User: The target is a DUF3168 domain-containing protein from Pseudomonadota, possibly just one domain of it, and the binder is a 76-residue minibinder.

Target sequence: MTNASFALQSAVFAALCADETMQSLVGVPPRLYDAVPPNPVFPYAVLGDGSETNAGTATEESSEHILTLTAWSQNGGHAESKSIADAIRFRLNNATLSLDGHALVDLRFVDCDYARQTDGETYSAKLRFRAVTEPI

Starting binder: NKKLSEKRKEFKEKMKEAAEEILDRVEEKMKRNGKITMEELIEIGKDVMKEYFPDTDVEFSAPEVYGMLYEYLKNQ

Computed backbone of the complex, before any changes:
Amino acid sequence: MTNASFALQSAVFAALCADETMQSLVGVPPRLYDAVPPNPVFPYAVLGDGSETNAGTATEESSEHILTLTAWSQNGGHAESKSIADAIRFRLNNATLSLDGHALVDLRFVDCDYARQTDGETYSAKLRFRAVTEPI
Amino acid sequence: NKKLSEKRKEFKEKMKEAAEEILDRVEEKMKRNGKITMEELIEIGKDVMKEYFPDTDVEFSAPEVYGMLYEYLKNQ
């Protein structure tokens, strides 16, 4: 049986890689990374740290997940990172995704932090999502 | 934009070809060894994805490979 966190991450990557808006913003194939390569080409997005918490009861198994994604941009301001964040939010918020061995009960946008980095040139948008999964 | 549309079509076709190559290698391994582990499946997938997308400087991770393969097999 595939781990719920792994299945969720896999489904998110597949969904974003196939998304036309993501392809228009971060390339074809989309520059979406789990591990960022050295000297990445901007803009790109990263699947960041997350967590999984037991959300089950005595009679029903369930997991709650926090999932982060960060968009990175060097295009003279916040507009590009915000556009990528909007594309990610639009594709994932309330999305129906097929997870191997699990049902995705809920996937909801939580918040997004926008920042200009200390180099003055790099801009980020860090999104958080909450997901609930149940074993099939 | 026609050029972006053509890139998207090429991406989809390369993904299909890569998935078929992964399945061929998995079948060969199973004939030789009688089974395949999840680790072996993912390593085959990473090798094939690197062959089909050599110019991207993208290293596909295990979730990326598995997600793409799962999507292909689901639609069989």

What does the site look like?

Model: It spans a helical face of the target, including Phe6, Phe13, Cys17 and Glu20, a loop running through Val28, Pro29 and Tyr33, and a patch from Ser98 to Asp100. The binder meets it with its first helix, its third helix and the loop leading into the third. All the structures and binding outcomes here are computed predictions, not measurements.

User: Binder Arg8, in the first helix, forms a salt bridge with target Glu20 and hydrogen bonds to that residue's backbone and to Gln23. Is Arg8Phe predicted to bind less or more avidly than the starting design?

Model: Less avidly, in the prediction. The candidate has no reliable placement on the target. Phenylalanine offers neither charge nor side-chain hydrogen bonds, and its bulky ring may fit this polar spot poorly. The start remains the working design.

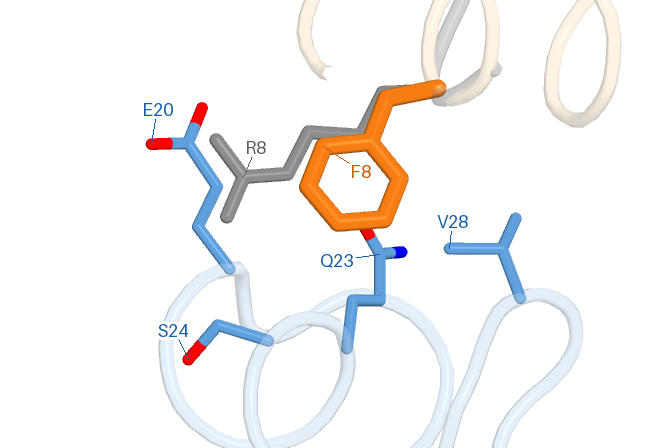
Arg8Phe is overlaid on the earlier pose near target Glu20 and Gln23, with the old side chain gray, the new one orange and target residues blue. Dashes in these pictures mark polar contacts in a single prediction; the text goes by what most predictions agree on, which may be fewer bonds.

User: At that same position facing target Glu20, classify the predicted effect of Arg8Pro on affinity: enhancing, neutral or detrimental?

Model: Detrimental, as modelled, and the binding arrangement is uncertain. Proline gives up arginine's polar contacts and also lacks the backbone hydrogen that a helix uses, so it may distort the first helix.

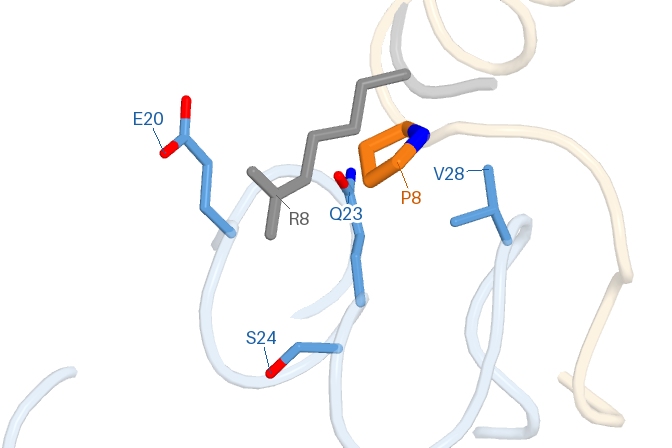
Arg8Pro is overlaid on the earlier pose beside target Glu20, Gln23 and Ser24.

User: Binder Tyr66, in the third helix, lies against target Phe6 and Asp100 and hydrogen bonds to Thr2 and Asp100. What affinity change is expected for Tyr66Phe?

Model: A decrease is expected, and no dependable pose emerges. The substitution keeps the ring and removes only the hydroxyl, which suggests that its hydrogen bonds help locate this helix.

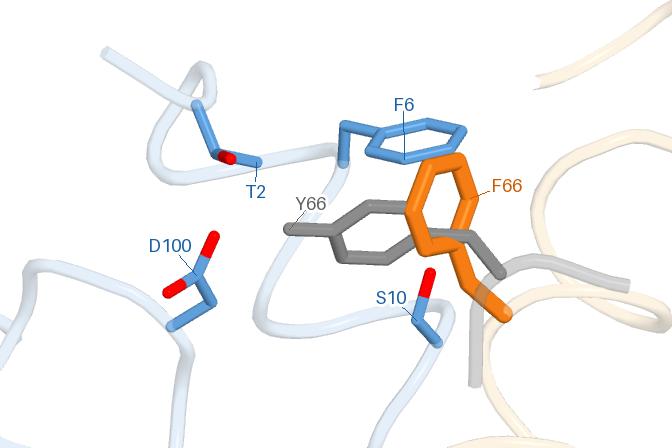
Tyr66Phe is shown with target Thr2, Phe6 and Asp100.

User: Binder Phe11, in the first helix, rests on target Val28 and Pro29. Would Phe11Leu be expected to bind less well than the working design?

Model: Yes, weaker binding is predicted, with the binder's position unresolved. Leucine is still hydrophobic, but it is smaller and lacks the flat aromatic face that often sits well against proline.

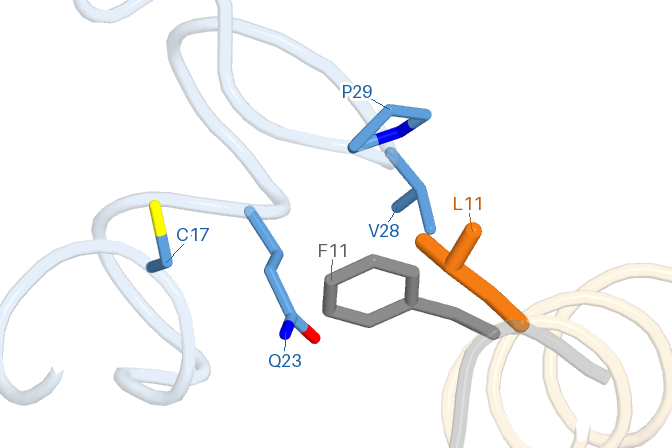
Phe11Leu is overlaid on the earlier pose beside target Val28 and Pro29.

User: Ser61, in the binder's loop, touches target Asp34. Estimate whether Ser61Arg improves, impairs or maintains binding.

Model: It likely maintains predicted binding. The arginine hydrogen bonds to the backbone of target Pro30 and leans on Tyr33. The pose shifts, and binder Met38 meets target Thr2 and Phe6. This looks like an exchange of contacts with no net benefit, and the substitution is not kept.

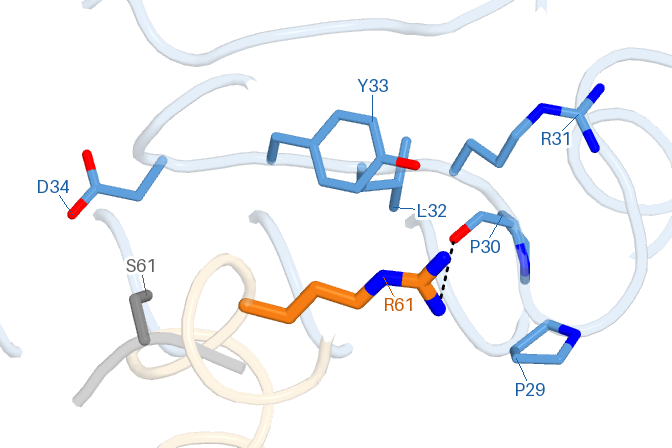
Ser61Arg is shown with target Pro30, Tyr33 and Asp34.

User: Binder Phe53, in the loop, contacts target Pro29, while binder Ala62, in the third helix, contacts target Phe6. Tell me plainly whether Phe53Ala + Ala62Gly helps or harms binding.

Model: It harms predicted binding, leaving no trustworthy pose. Both substitutions remove nonpolar surface, and glycine can loosen a helix. Either could be responsible.

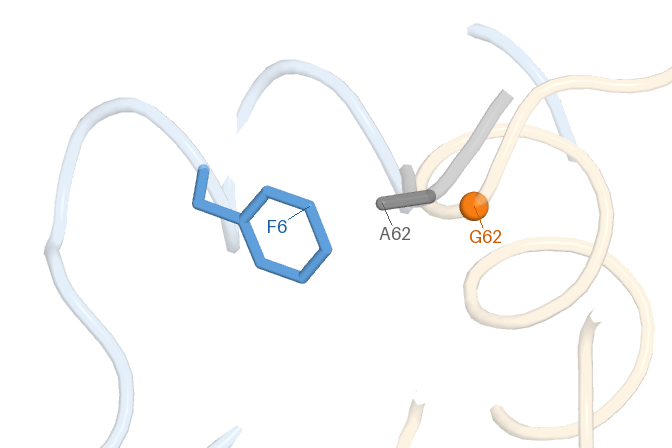
Ala62Gly is shown beside target Phe6.

User: Val58, in the binder's loop, touches target Tyr33, and binder Tyr66 bonds to target Thr2 and Asp100. Is Val58Ile + Tyr66Asp expected to bind less or more avidly?

Model: Less avidly, by prediction, and the complex is poorly defined. Aspartate removes the ring and would put a negative charge near target Asp100. That is a plausible cause, but the effect of Val58Ile cannot be separated out.

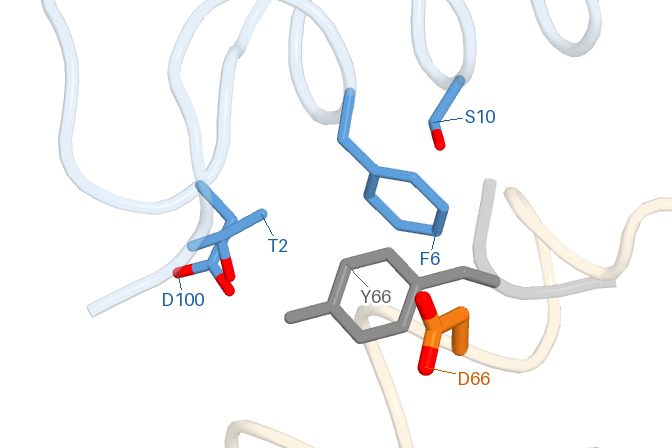
Tyr66Asp is overlaid on the earlier pose near target Thr2, Phe6 and Asp100.

User: Lys3, near the binder's amino terminus, has no steady target contact, and Thr56, in its loop, rests on target Pro29. Is Lys3Ser + Thr56Ser enhancing, neutral or detrimental?

Model: Enhancing for predicted affinity, so both substitutions enter the working design. Ser3 makes no lasting contact either, Ser56 only grazes target Pro29, and binder Phe11 now also reaches target Pro30. A smaller residue at position 56 might let the target loop settle against Phe11, but neither serine can be credited alone.

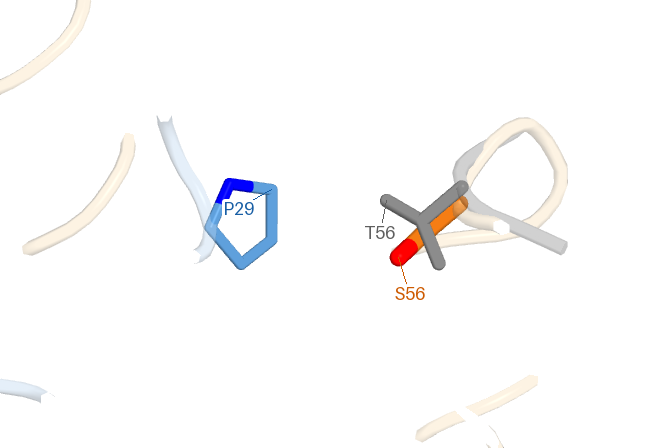
Thr56Ser is shown beside target Pro29.

User: Binder Phe11 now covers target Val28, Pro29 and Pro30. Binder Tyr70, in the third helix, lies across target Ser98, Leu99 and Asp100. What affinity change is expected for Phe11Gln + Tyr70Trp?

Model: A large decrease is expected, with no convincing placement. Glutamine brings a polar amide to a nonpolar patch, and tryptophan may be too bulky for tyrosine's place. How the loss divides between them is unknown.

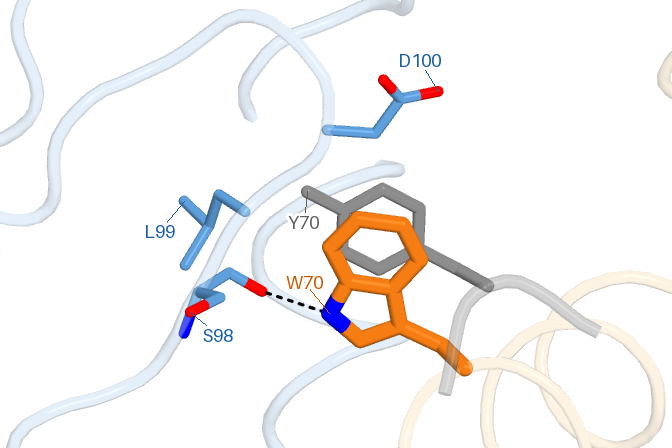
Tyr70Trp is shown with target Ser98, Leu99 and Asp100.

User: With both serines present and binder Phe11 on that same target loop, is Phe11Leu predicted to bind less well?

Model: Yes, much weaker binding is predicted, and again the pose is uncertain. Leucine falls short in both backgrounds, supporting the idea that this patch needs the breadth of a ring.

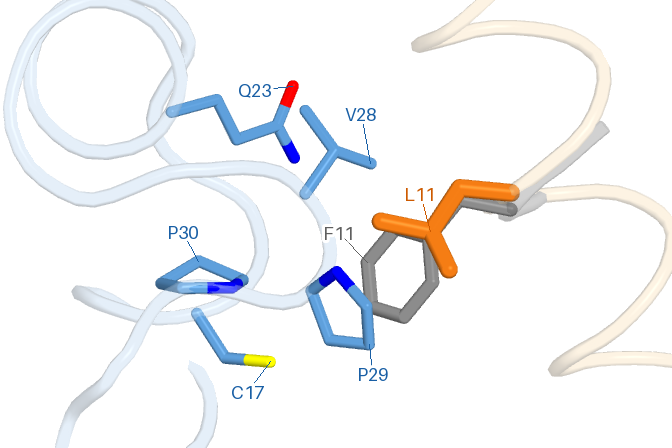
Phe11Leu is overlaid on the earlier pose near target Val28, Pro29 and Pro30.

User: Estimate whether Phe11Ile, replacing the same ring over target Val28 to Pro30, improves, impairs or maintains binding.

Model: It is predicted to impair binding greatly, and no clear docking results. Isoleucine branches close to the backbone and probably cannot cover the target's prolines as phenylalanine does. Hydrophobicity alone appears insufficient.

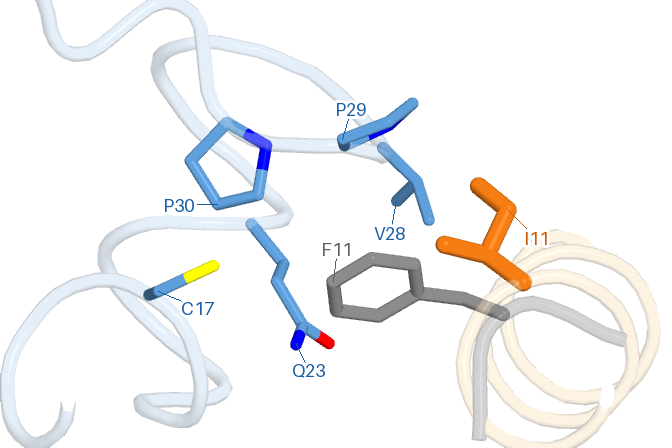
Phe11Ile is overlaid on the earlier pose near target Val28, Pro29 and Pro30.

User: Binder Leu4, in the first helix, sits against target Ser24, and binder Ala62 against target Phe6. Plainly, does Leu4Ile + Ala62Gln help or harm?

Model: It harms modelled binding severely, and the new contacts cannot be read reliably. Isoleucine changes the side chain's shape, while glutamine may crowd target Phe6, but this candidate isolates neither effect.

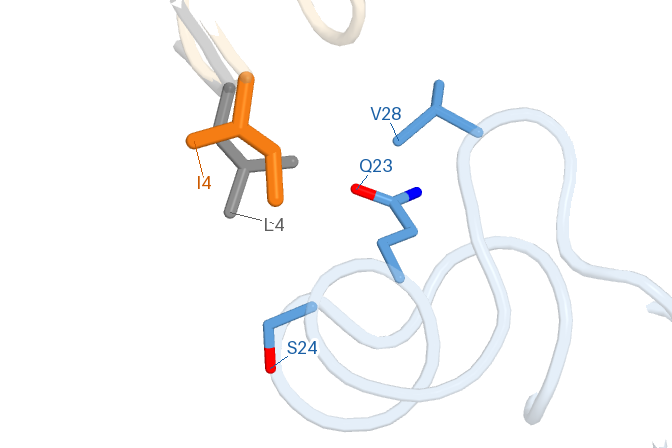
Leu4Ile is shown with target Gln23, Ser24 and Val28.

User: Binder Tyr70 spans target Ser98 to Asp100. Is Tyr70Asn expected to bind less or more avidly than the working design?

Model: Less avidly, according to the prediction, which settles on no firm pose. Asparagine can hydrogen bond, but it is probably too short to replace the ring's contact with this stretch.

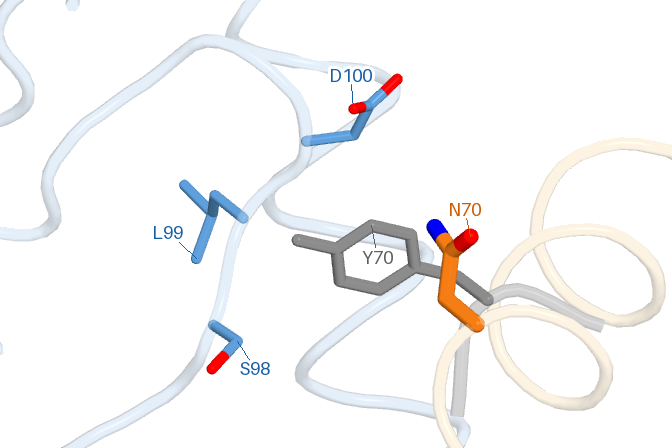
Tyr70Asn is shown with target Ser98, Leu99 and Asp100.

User: In the binder's third helix, Tyr66 bonds to target Thr2 and Asp100, and Glu71 just brushes target Ala14. How would you classify the effect of Tyr66Phe + Glu71Phe?

Model: Detrimental to computed affinity, with the placement in doubt. Tyr66Phe alone is unfavorable in the starting design, so the missing hydroxyl is a reasonable suspect. Glu71Phe does not rescue the candidate, and its own effect is unknown.

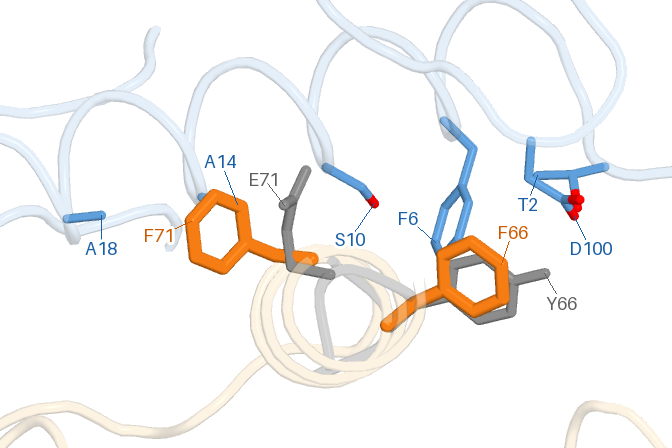
Tyr66Phe + Glu71Phe is shown with target Thr2, Phe6, Ala14 and Asp100.

User: Binder Leu4 contacts target Ser24. What is the expected affinity change for Leu4Val?

Model: A large predicted decrease, without a dependable pose. Valine is shorter than leucine and, like isoleucine, branches at the beta carbon, which tends to suit helices less well. That may contribute, though the modest contact with target Ser24 hardly explains so large a loss.

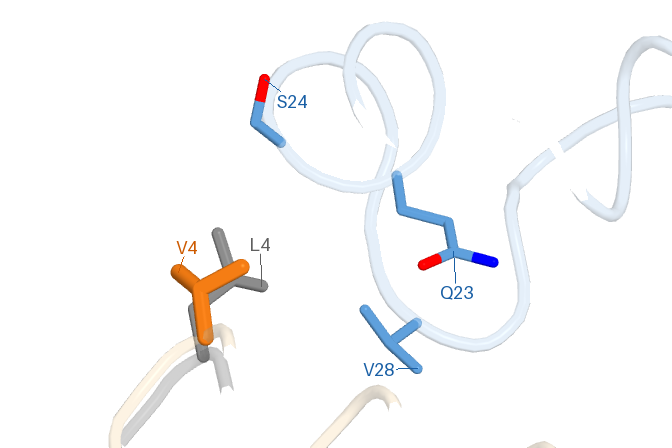
Leu4Val is shown with target Gln23, Ser24 and Val28.

User: Binder Glu64, in the third helix, lies against target Phe13 and, in the working design, hydrogen bonds to the backbone of target Asp34. Would Glu64Phe be expected to bind less well?

Model: No, far better binding is predicted, and Glu64Phe joins the working design. The ring contacts target Phe13 and Cys17, a nonpolar surface that probably suits it better than a charged carboxylate.

The binder's loop contacts change too. Its Val58 leaves target Tyr33 for Pro29 and Arg31, and its Phe60 reaches target Pro29. Hydrogen bonds from binder Ser61 to target Asp34 and from the binder's Pro63 backbone to target Ser10 disappear, so the added packing apparently outweighs the lost polar contacts.

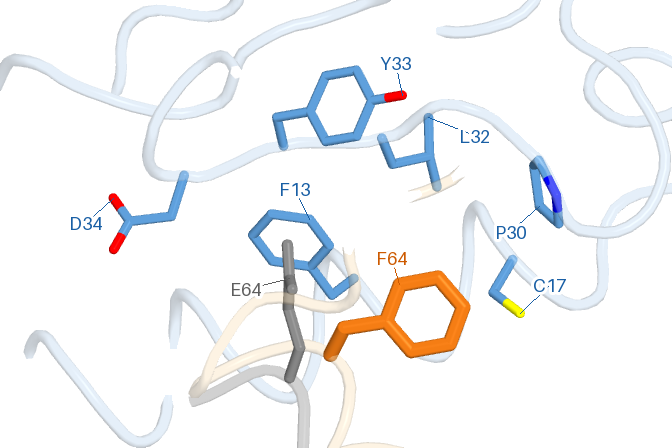
Glu64Phe is shown with target Phe13, Cys17 and Asp34.

User: Binder Tyr66 now touches target Ser10 as well as Phe6, and still bonds to Thr2 and Asp100. Estimate whether Tyr66Ile improves, impairs or maintains binding.

Model: It likely impairs predicted binding. Isoleucine keeps only the contact with target Phe6. Elsewhere, binder Arg8 gains packing against target Gln23 but loses its bond to the Glu20 backbone. As with phenylalanine, a purely nonpolar side chain seems to do only part of tyrosine's job.

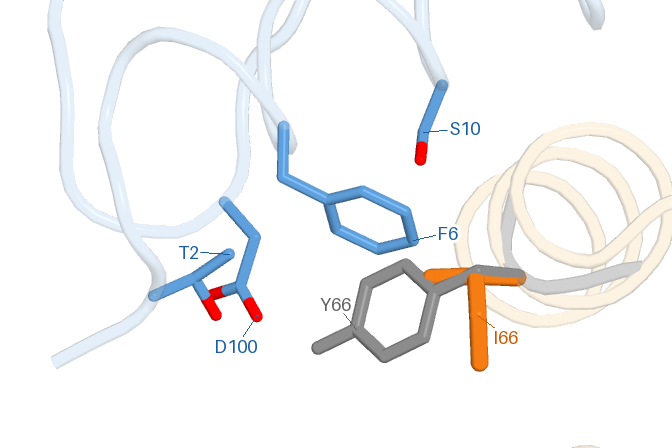
Tyr66Ile is shown with target Thr2, Phe6, Ser10 and Asp100.

User: Binder Arg8 bonds to target Glu20 and Gln23, and binder Phe64 rests on target Phe13 and Cys17. Tell me plainly whether Arg8Ile + Phe64Met helps or harms.

Model: Neither, really: predicted binding is about the same, and the pair is not kept. Ile8 lies against target Glu20 and Gln23 without the polar bonds, and Met64 touches target Phe13 and Leu32. Binder Phe11 gains target Gln23, and binder Pro63 recovers its backbone bond to target Ser10.

The salt bridge thus looks dispensable in this setting, and methionine seems a workable partner for target Phe13, although one substitution could be offsetting the other.

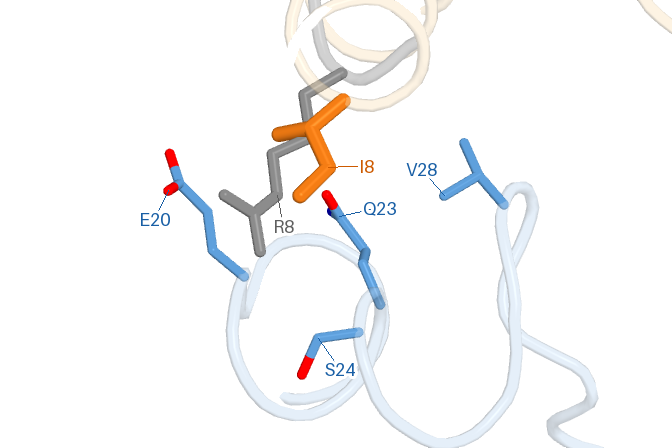
Arg8Ile is shown with target Glu20, Gln23 and Ser24.

User: Glu59, in the binder's loop, contacts target Tyr33 and Pro37. Is Glu59Pro predicted to bind less or more avidly?

Model: Less avidly, as modelled. Proline keeps those contacts, but binder Val58 returns to target Tyr33 from Pro29 and Arg31, and binder Phe60 leaves target Pro29. The backbone bond from binder Pro63 to target Ser10 reappears. Proline's rigidity may prevent the loop shape that accompanies Glu64Phe.

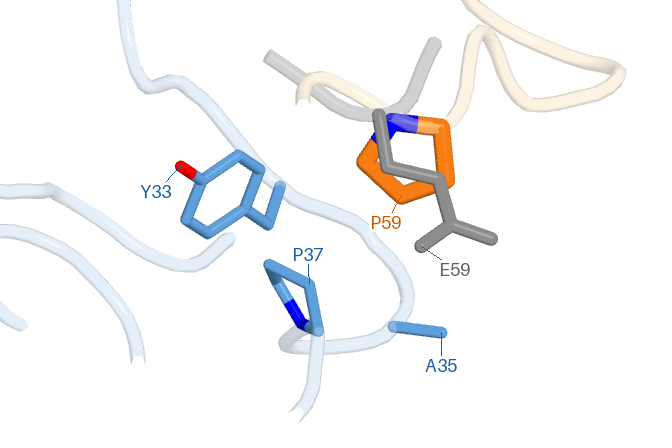
Glu59Pro is shown with target Tyr33, Ala35 and Pro37.

User: Which design comes out best overall?

Model: The one carrying Lys3Ser + Thr56Ser + Glu64Phe. It is predicted to bind far better than the start, with a confidently modelled interface.

Its sequence: NKSLSEKRKEFKEKMKEAAEEILDRVEEKMKRNGKITMEELIEIGKDVMKEYFPDSDVEFSAPFVYGMLYEYLKNQ

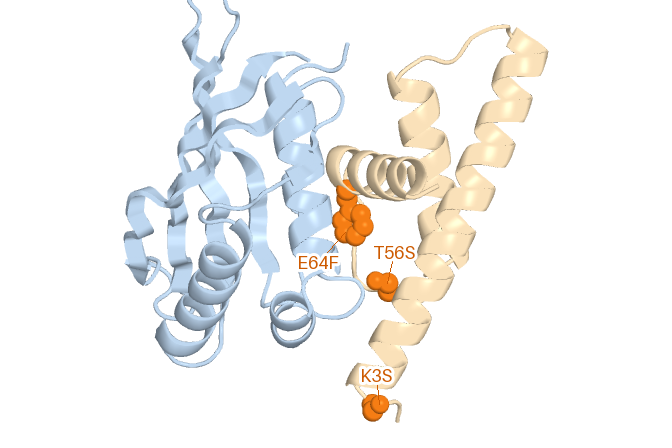
The whole final complex shows the target in pale blue and the binder in pale orange, with side chains that differ from the start as orange spheres.

User: What does this target want from a binder?

Model: The predictions favor a large nonpolar side chain at binder position 64, against target Phe13 and Cys17. Phenylalanine there gives the clearest gain, and methionine may also serve. Along the same helix they favor Tyr66, whose ring meets target Phe6 while its hydroxyl reaches Thr2 and Asp100, and Tyr70 across target Ser98 to Asp100. Binder Pro63 sits on the target's helical face and binder Lys74 bonds to target Ser98, though neither is varied.

In the first helix, they favor aromatic Phe11 over target Val28 to Pro30, and Leu4 beside target Ser24. Binder Arg8 complements target Glu20, although isoleucine is tolerated alongside Phe64Met. In the loop, they favor a shape that brings binder Val58 and Phe60 onto target Pro29, with binder Asp57 forming a salt bridge to target Arg31. The serines at binder positions 3 and 56 are supported only as a pair.

They disfavor leucine or isoleucine at binder position 11, valine at 4, phenylalanine at 8, proline at 8 or 59, asparagine at 70, and every replacement tried at 66. Keeping binder Phe53 and Ala62 also looks prudent, though that evidence comes only from paired substitutions.